# Fitting an antibody Fv to a charged helical site on a DUF3243 protein

This site posed a mixed chemical problem: arginines and glutamates sat right beside nonpolar side chains on a mostly helical surface. A binder had to cover the greasy parts without stripping water from charges it could not pair. The target was a DUF3243 domain-containing protein from Clostridiales Family XVII. Incertae Sedis. All structures and binding effects here were computed, not measured.

Target sequence: MAKGVPGSFRDLKSRTAEKLRKGENDVPEDVVEMGNSMLNAGVEPKSPQDRVAKRMWKNSGPREKEALAGMVTRMAKDDNEKS

Starting Fv: VH: EVQLVESGGGLVQPGGSLRLSCAASGFTFSNYGMNWVRQAPGKGLEWVGEINNYILGLTTHYAESVKGRFTISRDDSKNSLYLQMNSLKTEDTAVYYCARAPDVFGLVEEPGANEAPWGQGTTVTVSS VL: DIVMTQTPLSLSVTPGQPASISCKSSQSLKNLFGNSDLNWVLQKPGQSPQRLIYEASKRFSGVPDRFSGSGSGTDFTLKISRVEAEDVGVYYCMQTYSWDTFGQGTKLEIK

Numbering runs sequentially along each chain. Binder residues carry a VH or VL label, and residues without one belong to the target.

## VH Pro102Asn, VL Tyr97Phe and VL Asp100Lys

Introduced into the starting design, these mutations produced a large loss in predicted binding. VL Asp100 in CDR-L3 had formed a salt bridge with target Arg63, VH Pro102 had rested against that arginine, and VL Tyr97 had covered Gly61 and Pro62. The variant could not be placed reliably. Putting lysine beside arginine was a likely cause, although the mutations were not separated.

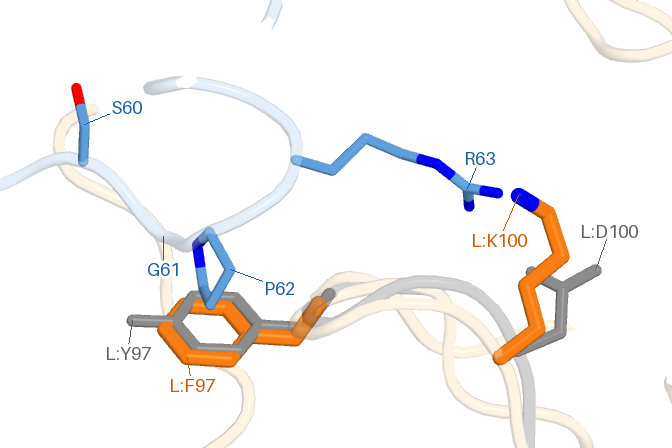
VL Tyr97Phe and VL Asp100Lys laid onto the earlier pose near Ser60 through Arg63, with old side chains gray, new ones orange and target residues blue. These views use one predicted model apiece and draw its polar contacts as dashes; a bond that most other predictions lack is treated as absent in the text.

## VH Glu50Tyr, VH Pro102Tyr and VH Phe105Met

Predicted affinity decreased relative to the current lead, still the starting design. VH Glu50 in CDR-H2 had also paired with Arg63, while VH Phe105 in CDR-H3 had lain across Glu64, Ala67, Leu68 and Met71. No dependable pose emerged, but the tyrosines may have crowded Arg63 while depriving it of a countercharge.

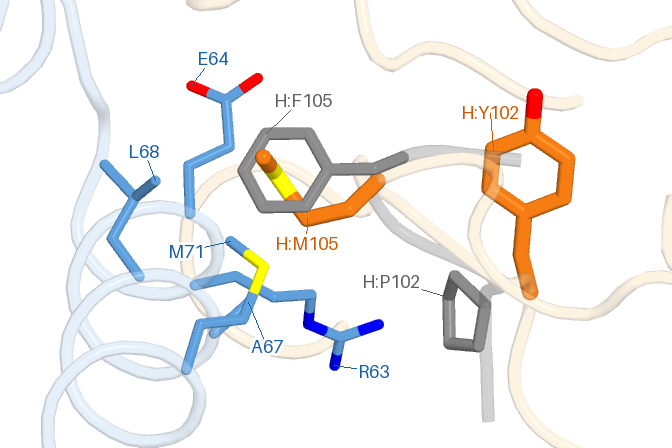
VH Phe105Met and VH Pro102Tyr with target Arg63, Glu64, Ala67, Leu68 and Met71.

## VH Ile55Thr and VL Tyr97Lys

Binding after this pair was predicted to be reduced. VH Ile55 had only grazed Arg74, whereas VL Tyr97 had combined its packing with a backbone hydrogen bond to Arg63. The new geometry was uncertain. A flexible, charged lysine was plausibly a poor replacement for a ring lying against glycine and proline.

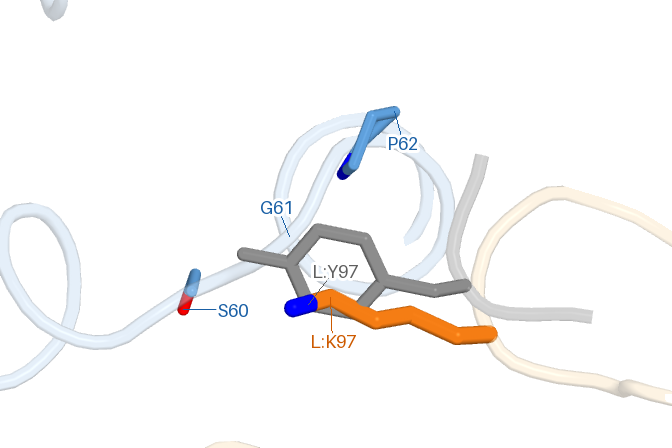
VL Tyr97Lys beside target Ser60, Gly61 and Pro62.

## VH Phe105Ser and VL Ser98Leu

In the current lead, these mutations caused a large loss in computed binding. Serine probably left the nonpolar patch of Ala67, Leu68 and Met71 uncovered, and leucine may have been too bulky where VL Ser98 had met Pro62. There was no trustworthy pose to check either idea against.

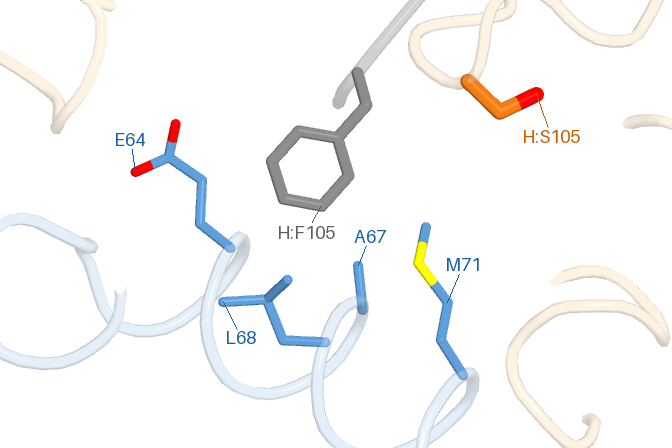
VH Phe105Ser laid onto the earlier pose near target Glu64, Ala67, Leu68 and Met71.

## VH Thr59Asn and VH Pro102Trp

Modelled affinity fell against the current lead. VH Thr59 had touched Pro28 and Glu66, and asparagine lacks its methyl group. Tryptophan replaced a compact, backbone-restraining proline next to Arg63 and might have distorted CDR-H3, though the new contacts could not be established.

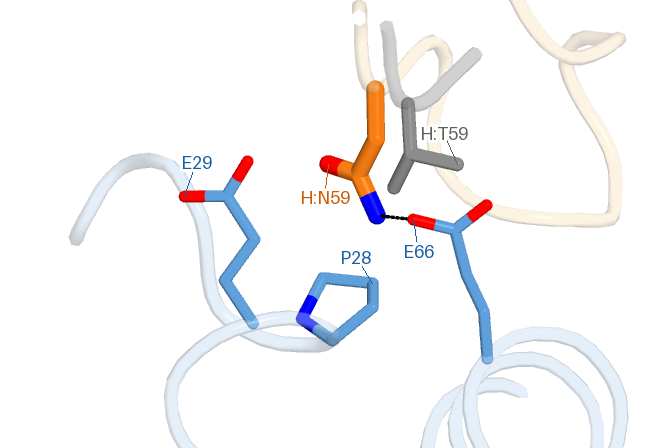
VH Thr59Asn with target Pro28, Glu29 and Glu66.

## VH Asn52Gln, VH Phe105Leu and VL Asp100Pro

Predicted binding was sharply reduced. VH Asn52 had made only marginal contact with Glu66, and VH Phe105Leu kept a hydrophobic side chain. VL Asp100Pro looked the most disruptive, since it removed a charge partner of Arg63 and constrained the CDR-L3 backbone. Without a reliable pose, that remained an inference.

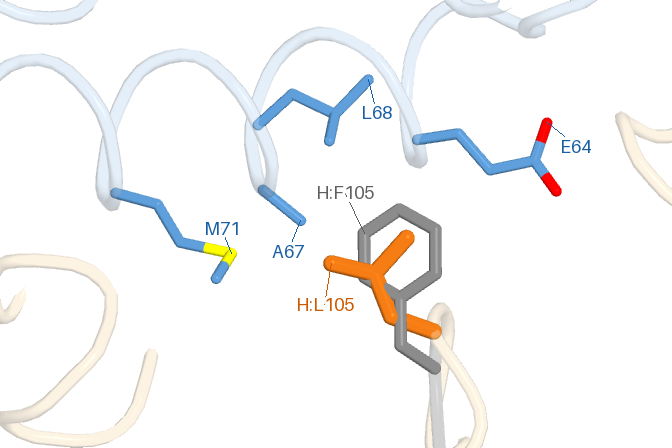
VH Phe105Leu beside target Glu64, Ala67, Leu68 and Met71.

## VH Leu107Ile, VL Asn31Arg and VL Thr96Asp

Adding these to the current lead produced a large predicted loss. VH Leu107 had brushed Met71, VL Asn31 had sat against Glu64, and VL Thr96 had made a backbone hydrogen bond to Arg63. On paper, both new charges complemented their target neighbours, yet no convincing complex formed in the model. The old contacts did not explain the result.

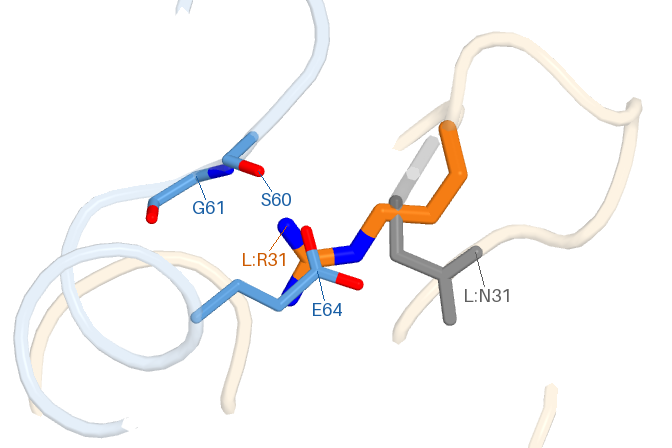
VL Asn31Arg laid onto the earlier pose near target Ser60, Gly61 and Glu64.

## VH Thr59Asn, VL Leu32His and VL Trp99Lys

Affinity was computed to decrease relative to the current lead. VL Leu32 in CDR-L1 had nestled against Met56 and Asn59. VL Trp99 had covered Pro62 and Glu66, with hydrogen bonds to Arg63 and Glu66. The variant's placement was unresolved, but all three mutations made their positions more polar, which probably cost packing.

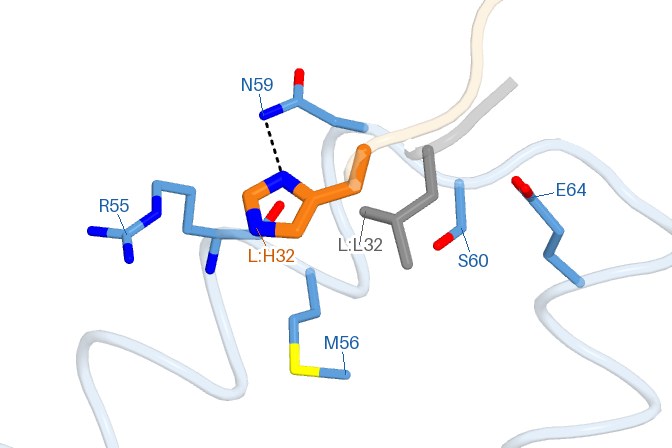
VL Leu32His with target Arg55, Met56, Asn59, Ser60 and Glu64.

## VH Gly57Ala and VH Phe105Leu

Predicted binding improved, and this variant became the current lead. VH Gly57 had made no steady contact, but alanine reached Gly70 and Thr73. A helical glycine leaves a shallow space that suits a methyl group. VH Leu105 kept Ala67 and Leu68 while giving up Glu64 and Met71.

Neither mutation could take sole credit. Still, leucine was evidently acceptable here, which suggested that its companions had driven the earlier loss involving VH Phe105Leu.

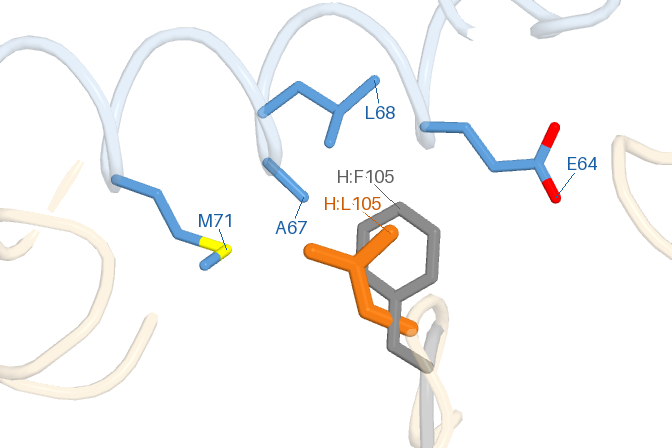
VH Phe105Leu with target Glu64, Ala67, Leu68 and Met71.

## VH Leu105Phe and VL Thr96Ser

Introduced into the new lead, this pair produced a loss in modelled binding. VL Ser96 kept the backbone hydrogen bond to Arg63, phenylalanine regained Glu64 and Met71, and VH contacts with Glu66 grew. However, VH Ala57 lost Gly70 and Thr73. The larger ring may have shifted how CDR-H2 sat on the helix, so that local gains came at a price elsewhere.

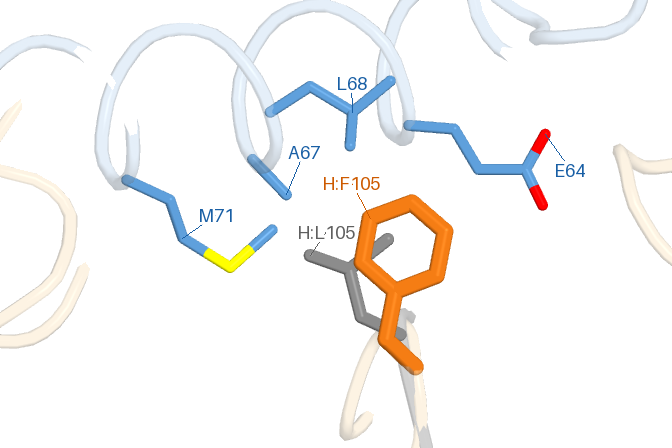
VH Leu105Phe against target Glu64, Ala67, Leu68 and Met71.

## VH Tyr54Glu and VL Ser98Ala

Predicted affinity increased over the current lead, and both mutations were carried forward. VH Tyr54 in CDR-H2 had scarcely reached Arg74, whereas glutamate formed a salt bridge and a backbone hydrogen bond with it. VL Ala98 met Pro62 as serine had. The new charge pair was the likelier explanation, though alanine may also have suited the nonpolar proline ring.

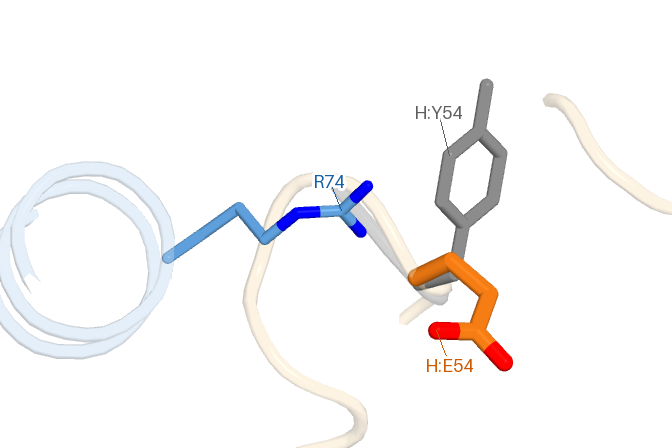
VH Tyr54Glu beside target Arg74.

## VL Trp99Tyr and VL Asp100Tyr

Binding after these mutations was predicted to be far weaker than the current lead's. VL Trp99 had spanned Pro62, Arg63 and Glu66, next to the salt bridge from VL Asp100. No reliable pose was obtained. Shrinking one ring and replacing the acid with another ring presumably spoiled both shape and charge around Arg63.

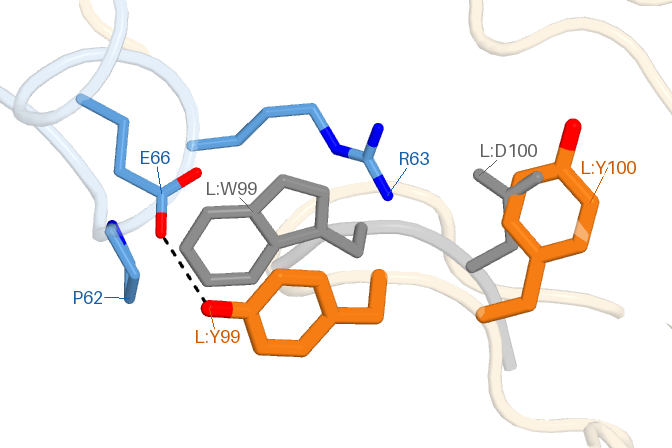
VL Trp99Tyr and VL Asp100Tyr with target Pro62, Arg63 and Glu66.

## VH Leu105Gly and VL Tyr97Val

Placed in the current lead, these produced a large loss in computed binding. Glycine removed the side chain that had covered Ala67 and Leu68, and valine offered less reach than tyrosine toward Gly61 and Pro62. Lost packing in both CDR3 loops was a reasonable reading, although the new arrangement stayed uncertain.

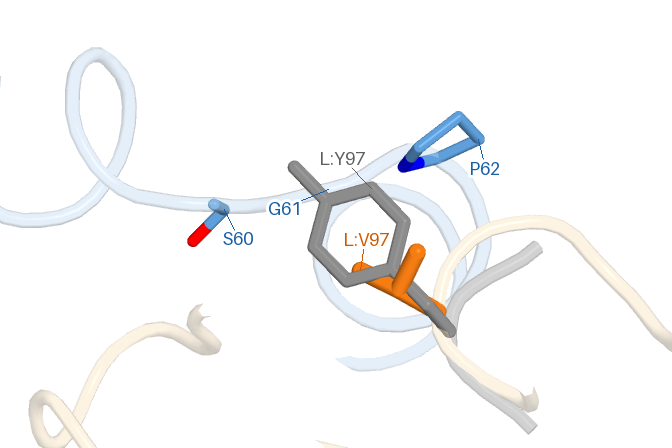
VL Tyr97Val near target Ser60, Gly61 and Pro62.

## VH Ile55Gln, VH Val108Ile and VH Glu109Lys

Modelled affinity rose, making this variant the current lead. VH Gln55 only skimmed Gly70, Met71 and Arg74, as isoleucine had. VH positions 108 and 109 made no steady target contact before or after, and VL Tyr97 actually lost its backbone hydrogen bond to Arg63. The contacts did not account for the gain.

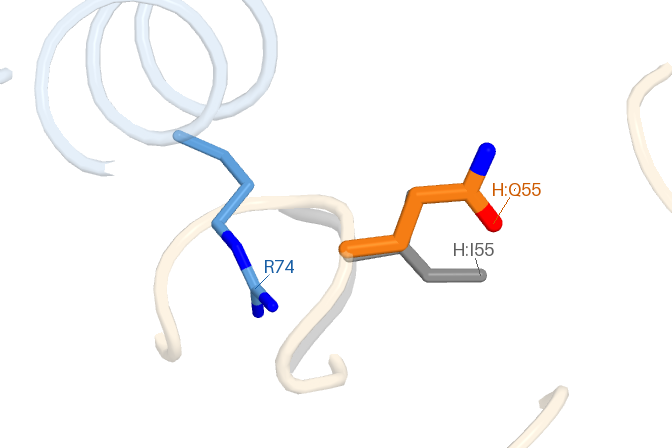
VH Ile55Gln near target Arg74.

## VH Leu105Phe and VL Leu32Arg

Predicted binding was greatly reduced from the current lead. VL Arg32 lay against Asn59 and Glu64 without forming a salt bridge, and it gave up leucine's Met56 contact and backbone hydrogen bond to Glu64. VH Phe105 reached Met71, but VH Leu107 lost it. VH Val104 also left Glu64, and VL Trp99 replaced VH His61 in hydrogen bonding to Glu66. The larger side chains seemed to have unsettled the existing fit.

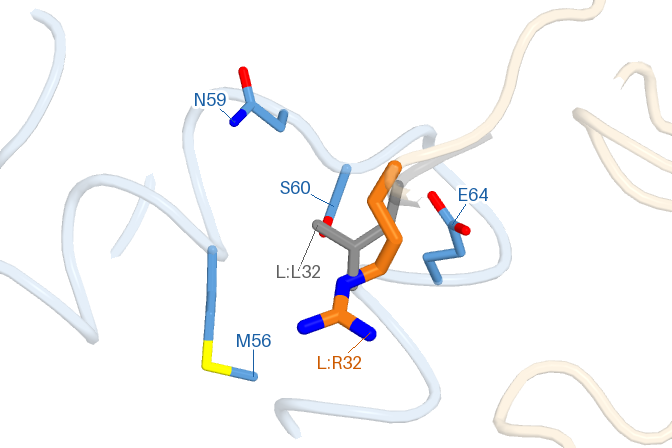
VL Leu32Arg with target Met56, Asn59, Ser60 and Glu64.

## VH Thr59Asn, VH Leu107Ile and VL Asp100Lys

These mutations cost the current lead heavily in predicted binding. VH Thr59 had contacted Pro28 and Glu66, VH Leu107 had rested on Met71, and VL Asp100 had paired with Arg63. The variant had no dependable pose. Charge reversal was again the main suspect, as every variant that replaced VL Asp100 fared far worse, albeit always with other mutations present.

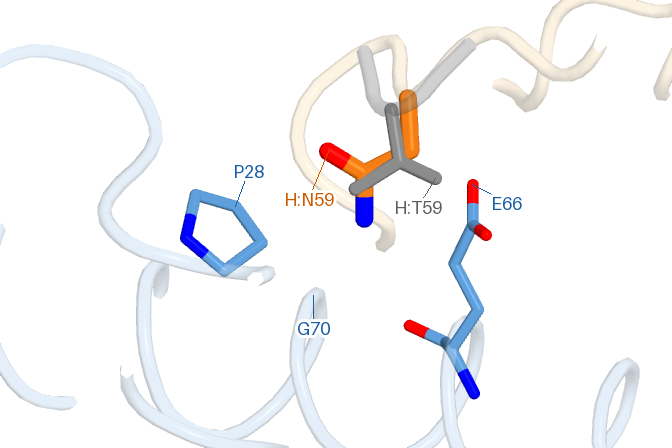
VH Thr59Asn laid onto the earlier pose near target Pro28, Glu66 and Gly70.

## The best design and what the target wanted

The best design carried VH Tyr54Glu, VH Ile55Gln, VH Gly57Ala, VH Phe105Leu, VH Val108Ile, VH Glu109Lys and VL Ser98Ala. It was predicted to bind far better than the start, and its interface was modelled with confidence.

Final Fv: VH: EVQLVESGGGLVQPGGSLRLSCAASGFTFSNYGMNWVRQAPGKGLEWVGEINNEQLALTTHYAESVKGRFTISRDDSKNSLYLQMNSLKTEDTAVYYCARAPDVLGLIKEPGANEAPWGQGTTVTVSS VL: DIVMTQTPLSLSVTPGQPASISCKSSQSLKNLFGNSDLNWVLQKPGQSPQRLIYEASKRFSGVPDRFSGSGSGTDFTLKISRVEAEDVGVYYCMQTYAWDTFGQGTKLEIK

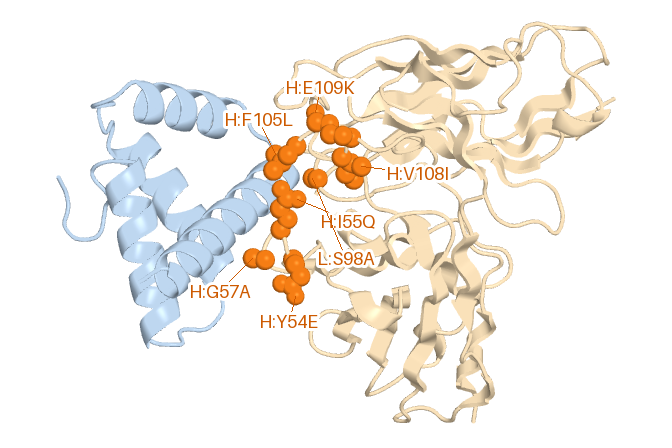
The final complex, with the target pale blue, the binder pale orange and side chains that differ from the start as orange spheres.

The predictions favored surrounding target Arg63 with acids at VH 50 and VL 100, a compact proline at VH 102 and a broad tryptophan at VL 99. Nearby, the preferred designs kept VL Tyr97 over Gly61 and Pro62, a small residue at VL 98, and VL Leu32 against Met56.

Along the helix, the predictions favored modest aliphatic side chains: leucines at VH 56, VH 105 and VH 107 over the patch of Ala67, Leu68 and Met71, and alanine at VH 57 against Gly70 and Thr73. VH Thr59 covered Pro28 and Glu66, while glutamate at VH 54 paired with Arg74.

They disfavored variants that removed the acids around Arg63, cut VH 105 down to serine or glycine, restored its phenylalanine alongside VH Ala57, or added charges to the contacting VL loops. Because every variant combined mutations, these preferences were better supported as a pattern than at any single position.